# A nanobody against the helix and sheet of Weissella acylphosphatase

A glutamate at the start of a helix is the landmark of this site on Weissella acylphosphatase. Beside it, the helix lies against beta strands, offering a mixed surface of isoleucines, glutamines and charged side chains.

Target sequence: MTIQAIQVQVTGRVQGVGFRYFVKLEAKRLGLVGSATNQADGSVLALAQGEETVLADFIDFLTHRQPAPYGRVDAVQQKIVAVNPQLTRFETH

Starting nanobody: QVQLQESGGGLVQPGGSLRLSCAASGTGGLSRTVGWYRQAPGKERELVASILSGNNAAYAESVEGRFTISRDNVKNTLYLQMNSLKPEDTAMYYCRDSETDSWGQGTQVTVSS

Predicted structure:
Amino acid sequence: MTIQAIQVQVTGRVQGVGFRYFVKLEAKRLGLVGSATNQADGSVLALAQGEETVLADFIDFLTHRQPAPYGRVDAVQQKIVAVNPQLTRFETH
Amino acid sequence: QVQLQESGGGLVQPGGSLRLSCAASGTGGLSRTVGWYRQAPGKERELVASILSGNNAAYAESVEGRFTISRDNVKNTLYLQMNSLKPEDTAMYYCRDSETDSWGQGTQVTVSS
């Protein structure tokens, strides 16, 4: 088991539609720590930290499951970022 | 379950290119979550490129724009195309299949000025 961290840029109709709430719920269900933050350009920036296979489930959720019924995820772009061992929960901002 | 074998490492000049291959054998082939790690002497092993889900790849900042991860599901082979190599890319490179927690034995990449 290997802990990794990813930064995920989510574009689409993802603000004002409850998207960060559904992201937080799924992240908590998966045992991930990090955050989901609205960006000025209308995207959501997620930071997710946890086991690689769980991060894969998280990306699958964002990409394929369209978690906000009144929203639409158009694209997901991710990068590997440094693990922050001080993170203990998943927050929305 | 799956056995992984890396190849394609070697000695290359700065600015050069190498293509690493990771052949999977055994039952099941490559899983959906596969990636390349590297470990330089005296350093911790680090993830440099991964295919986490779907066709989307993730890269460490230090290699973004220079490295490209890809997979061939017919050949059950994972690739890492490494361009614009730098001395700091010198490391043992390992293929990992995260679903099966399988590692290859590694292939050495040495970038020497």

Every structure and binding outcome described here came from computer prediction, not from measurement. Residues are numbered sequentially along each chain, without an antibody numbering scheme. Each mutant was built on, and compared with, the best design so far, which I call the template.

## The exposed face of the helix

The first change was R32N, in CDR1. The binder's Arg32 had formed a salt bridge with target Asp57 and a hydrogen bond to the backbone of target Thr53. Predicted binding held steady, and the template was kept. Asn32 made no lasting contact, so the arginine's bonds apparently contributed little, as is common for charge pairs exposed to water.

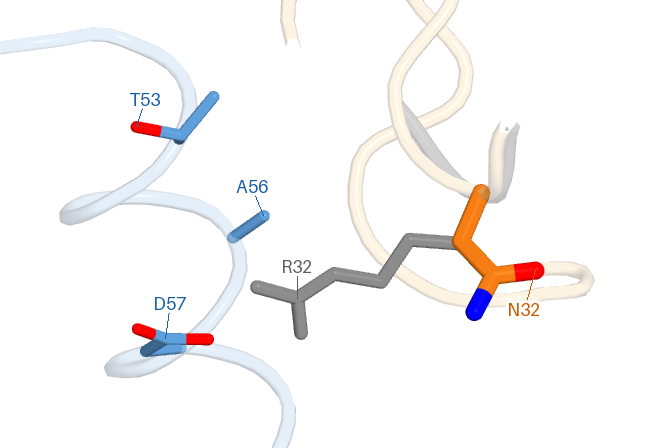
R32N near target Thr53, Ala56 and Asp57, with the old side chain gray, the new one orange and the target's residues blue. Each close-up shows one of several predicted models, with close polar atoms joined by dashes; the description keeps to bonds found in a majority of the models.

S53A changed a CDR2 serine that rested against target Ala56. This mutant was expected to bind no differently and was not adopted. The alanine touched target Asp60 as well as Ala56, which suggested that the serine hydroxyl was dispensable.

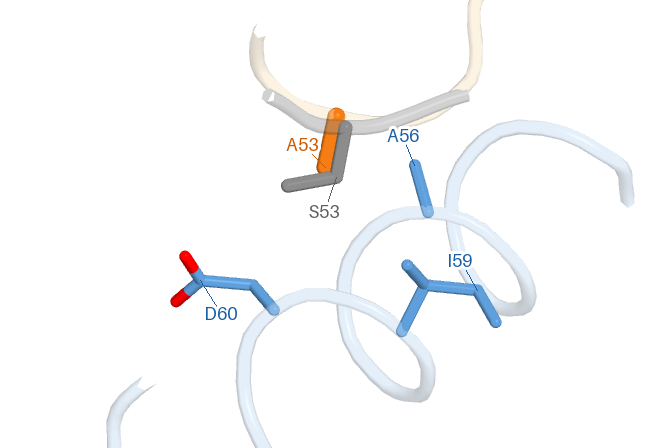
S53A with target Ala56, Ile59 and Asp60.

R32S again replaced the arginine that reached target Asp57 and Thr53. The mutant roughly matched the template in predicted binding and was set aside. Ser32 found no stable partner, while the binder's Thr33 came to lie against target Thr53. As with asparagine, losing the salt bridge seemed to cost little.

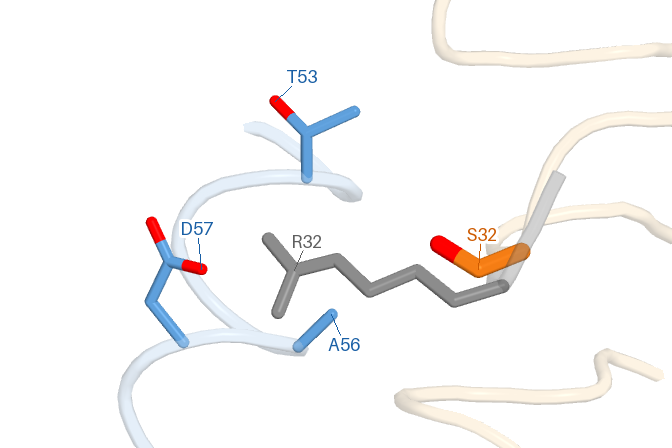
R32S with target Thr53, Ala56 and Asp57.

## The glutamate and the seam between helix and strands

R96D reversed a charge in CDR3, where the binder's Arg96 had paired with target Glu52 and hydrogen-bonded to target Thr2. Modelled binding worsened sharply. The mutant could not be placed reliably on the target, so there were no new contacts to read. An aspartate facing Glu52 would presumably turn attraction into repulsion.

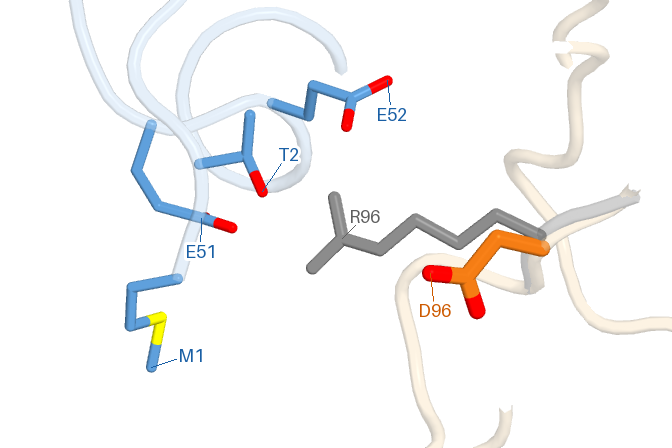
R96D laid onto the earlier design's pose, with target Met1, Thr2, Glu51 and Glu52.

L52V shortened the CDR2 leucine that lay between target Ile6, on a strand, and target Ala56, on the helix. Following this change, the binder was predicted to bind far less tightly, and no dependable pose emerged. Valine, which branches close to the backbone, probably could not span this hydrophobic seam.

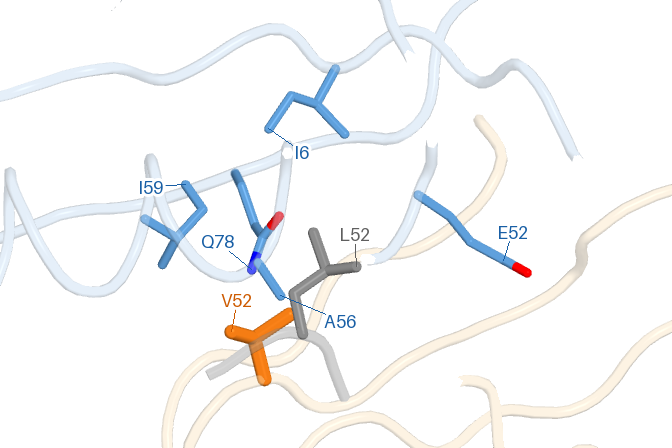
L52V with target Ile6, Glu52, Ala56, Ile59 and Gln78.

Next came A58L, at a CDR2 alanine that sat against the strand formed by target Gln78, Lys79 and Ile80. Computed binding dropped steeply, and the binder's position became uncertain. My reading is that a methyl group let the two chains approach closely, whereas leucine crowded them.

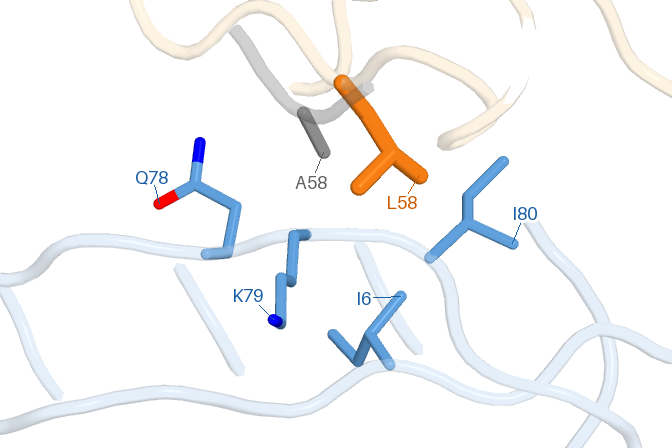
A58L with target Ile6, Gln78, Lys79 and Ile80.

L52Y put an aromatic ring in place of the binder leucine that touched target Ile6 and Ala56. This mutant was predicted to bind better and became the template. Tyr52 kept those contacts, extended to target Gln4, Leu55 and Ile59, and hydrogen-bonded to Gln4. The binder's Tyr37 also bonded to Gln4, although its Asn56 lost a backbone hydrogen bond to target Gln78. The ring likely filled the seam more completely, with its hydroxyl suited to the polar rim.

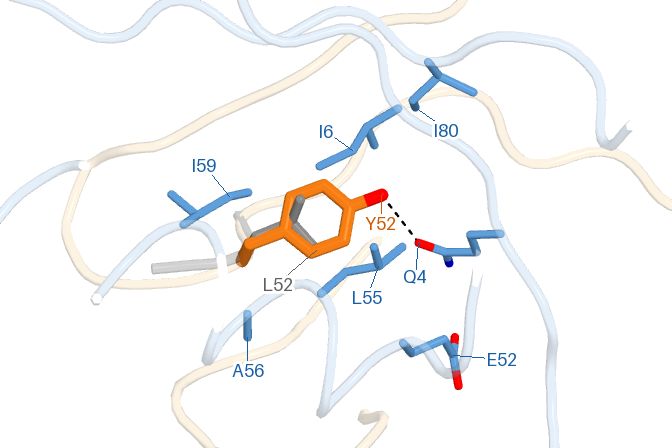
L52Y with target Gln4, Ile6, Glu52, Leu55, Ala56, Ile59 and Ile80.

S53T added a methyl group to the binder's Ser53, which now only grazed target Ala56 and Asp60. The mutant fell far short of the template in predicted binding and gave no trustworthy pose. Such light contacts did not explain so large a loss. Threonine's branching may have disturbed the CDR2 turn.

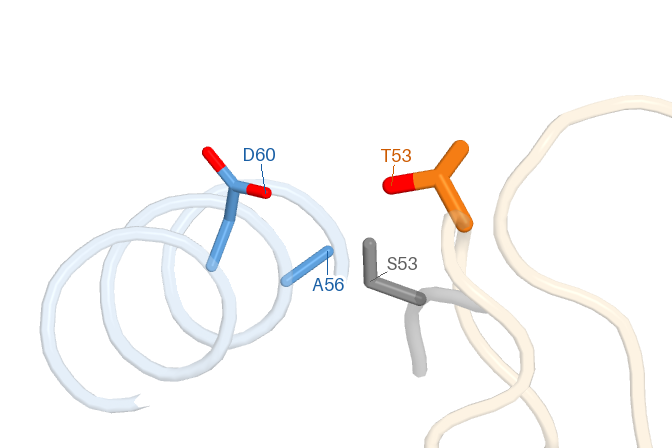
S53T with target Ala56 and Asp60.

The next mutant combined Y52N and S98F. The binder's Tyr52 had filled the seam and bonded to target Gln4, while Ser98 in CDR3 had touched and hydrogen-bonded to target Glu52. Predicted binding worsened, and the template stayed. The nanobody took a different pose, with Asn52 bonded to target Thr53 and Phe98 against target Gly31 and Val33, outside the original site. Losing the ring or the serine's bond could each have loosened the old arrangement, and their effects could not be separated.

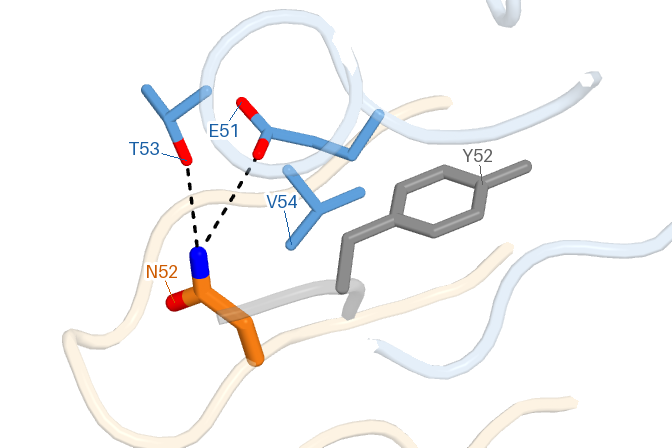
Y52N with target Glu51, Thr53 and Val54, the old binder laid onto the new pose.

## CDR loops along the helix and neighboring strand

S53N and E99T were made together. The binder's Ser53 had brushed target Ala56 and Asp60, and its Glu99, in CDR3, had leaned on target Thr53. Following these changes, the binder was expected to bind more tightly, and both were carried forward.

Asn53 hydrogen-bonded to the backbone of target Ala56, while Thr99 scarcely reached Thr53. The binder's Tyr37 and Tyr52 let go of target Gln4, and contacts gathered around target Glu52: binder Leu47 and Tyr52 packed against it, and Ser50 hydrogen-bonded to it. The new backbone bond may have helped, as may the removal of a negative charge near an acidic helix, but neither change was tested alone.

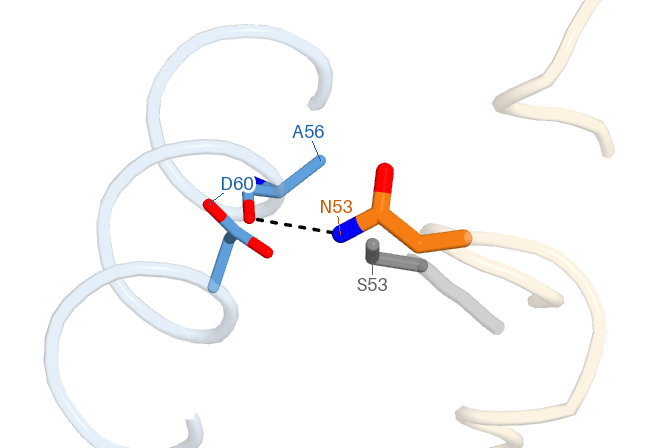
S53N with target Ala56 and Asp60.

Y52W and A58K then enlarged two CDR2 residues. In this template, the binder's Tyr52 touched target Ile6, Glu52, Ala56 and Ile59 and hydrogen-bonded to Glu52, while Ala58 still lay against target Gln78, Lys79 and Ile80. Computed binding fell heavily, with no reliable pose. Tryptophan may have overfilled the seam, or lysine may have crowded the strand and repelled Lys79. Either could have been enough.

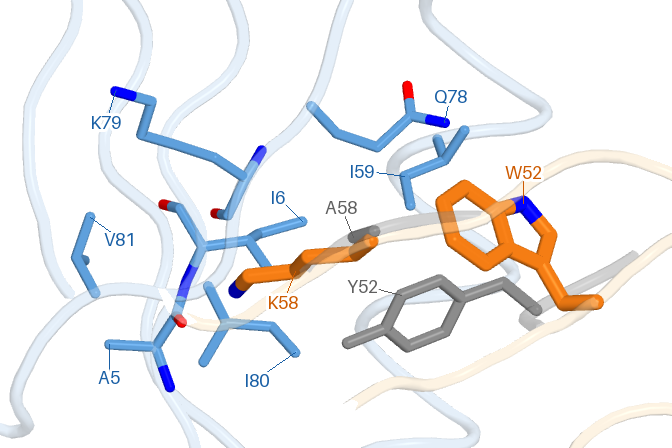
Y52W and A58K laid onto the earlier design's pose, with target Ala5, Ile6, Ile59, Gln78, Lys79, Ile80 and Val81.

Y52F with A58L altered the same pair, the tyrosine bonded to target Glu52 and the alanine against the strand. The binder was predicted to bind much worse. Phe52 retained only target Ala56 and Ile59, while Leu58 reached beyond the strand to target Ile6 and Ile59. The binder's Thr33 met target Thr53, and its Arg32 lost the bond to that residue's backbone. Leu58 had been damaging alone in the starting design and may have displaced the ring here, so the loss could not be assigned to the missing hydroxyl.

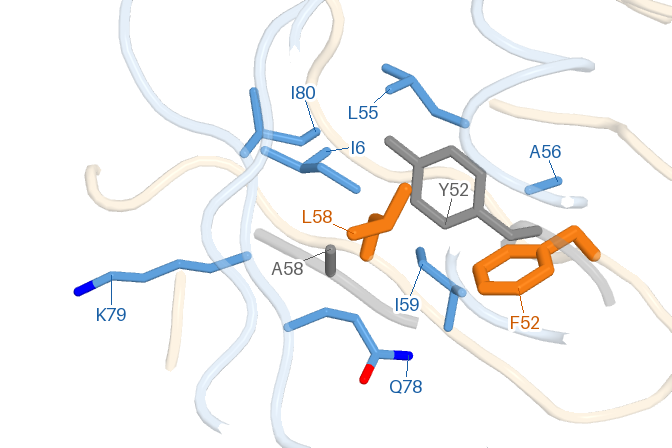
A58L and Y52F with target Ile6, Leu55, Ala56, Ile59, Gln78, Lys79 and Ile80.

T33V exchanged a hydroxyl for a methyl at a CDR1 threonine that rested on target Glu52. The mutant bound far more weakly than the template in the prediction. Val33 lay against target Thr53 instead. Although the binder's Ser98 gained packing on Glu52, its Leu47 and Tyr52 lost theirs, and Ser50 lost its hydrogen bond. Since valine and threonine are similar in shape, the likely problem was a nonpolar group in the polar shell around the carboxylate.

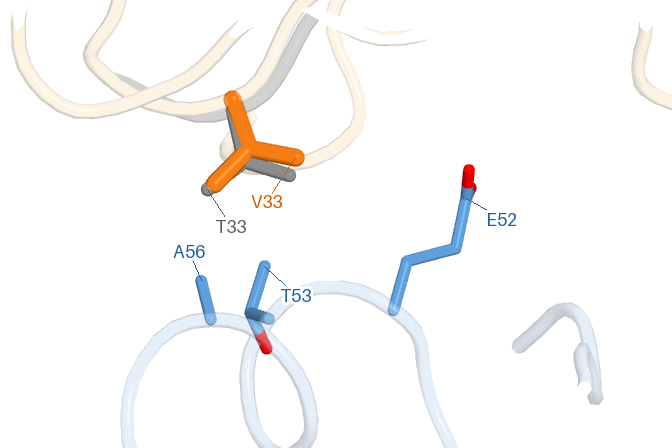
T33V with target Glu52, Thr53 and Ala56.

Y52L restored the original leucine in place of the binder tyrosine that spanned the seam and bonded to target Glu52. Modelled binding worsened greatly. Leu52 reached only target Ile6 and Ala56. The binder's Ser98 packed against Glu52, but its Arg32 and Asn53 both lost their hydrogen bonds to the helix backbone. The tyrosine therefore seemed to position neighboring residues as well as supply contacts of its own.

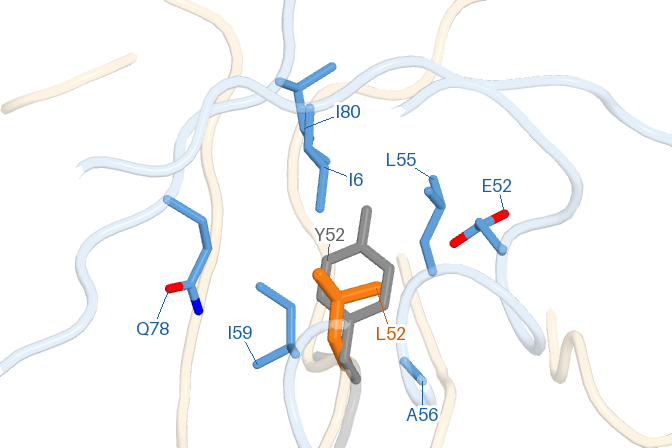
Y52L with target Ile6, Glu52, Leu55, Ala56, Ile59, Gln78 and Ile80.

## Hydrogen bonds at the helix tip and strand edge

S98G removed the CDR3 side chain that hydrogen-bonded to target Glu52. Following this change, the binder was expected to bind far less tightly, and it had no well-defined pose. The lost hydroxyl was a plausible cause, though glycine may also have made the short loop too flexible.

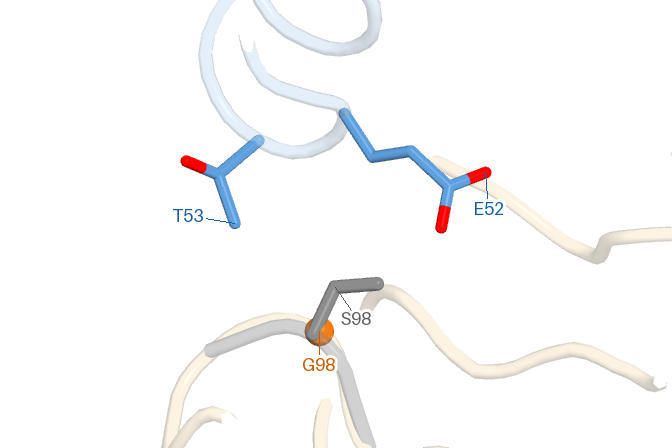
S98G laid onto the earlier design's pose, with target Glu52 and Thr53.

Y59E changed a CDR2 tyrosine whose contact was a hydrogen bond between its backbone and that of target Ile80. Predicted binding rose, and this mutant became the template. Glu59 kept the backbone bond. Farther along the binder, Ala60 packed against Ile80, and Glu61 made its own backbone bond to Ile80 and touched target Val81. Glu61 gave up its salt bridge with target Lys79, and binder Tyr37 left target Thr2. The new side chain had no evident partner, so the benefit was probably indirect, with this segment settling closer to the strand.

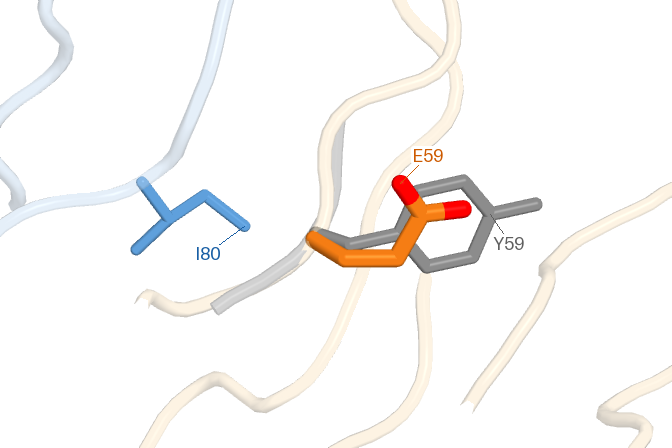
Y59E with target Ile80.

## The assembled interface

The best design carried L52Y, S53N, Y59E and E99T. It was predicted to bind far better than the starting nanobody, with a confidently modelled interface in which the binder's Glu64 paired with target Lys79.

Final nanobody: QVQLQESGGGLVQPGGSLRLSCAASGTGGLSRTVGWYRQAPGKERELVASIYNGNNAAEAESVEGRFTISRDNVKNTLYLQMNSLKPEDTAMYYCRDSTTDSWGQGTQVTVSS

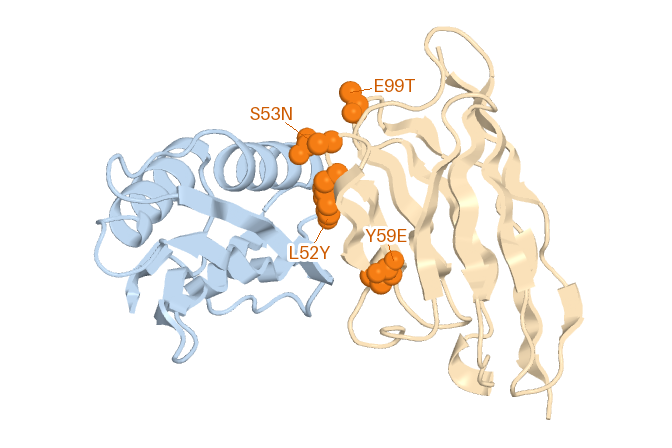
The whole final complex, with the target pale blue, the binder pale orange and the side chains that differ from the start as orange spheres.

## What the target wants from a binder

The predictions favor hydroxyl groups around target Glu52, supplied in the final design by binder Tyr37, Ser50 and Tyr52. They also favor keeping Thr33, Arg96 and Ser98, even though these were not among the final contacts. Valine at binder position 33, aspartate at 96 and glycine at 98 were each strongly disfavored.

The seam lined by target Ile6, Ala56 and Ile59 was best served by tyrosine at binder position 52, which combines a broad ring with a polar tip. Leucine and valine did less well, and the other aromatics were tried only alongside changes at position 58. At binder position 53, serine and alanine were comparable and threonine was poor. Asparagine, tested together with Thr99, reached the helix backbone and belonged to the favored design.

Along target Gln78 to Val81, the predictions favor close approach: a small alanine at binder position 58, glutamate over tyrosine at 59, and backbone hydrogen bonds to Ile80. Every mutant with a larger residue at 58 did much worse. The salt bridge from binder Arg32 to target Asp57, by contrast, appeared optional in the starting design. In these models, the interface depended most on a filled seam, a polar setting for the glutamate and an uncrowded strand.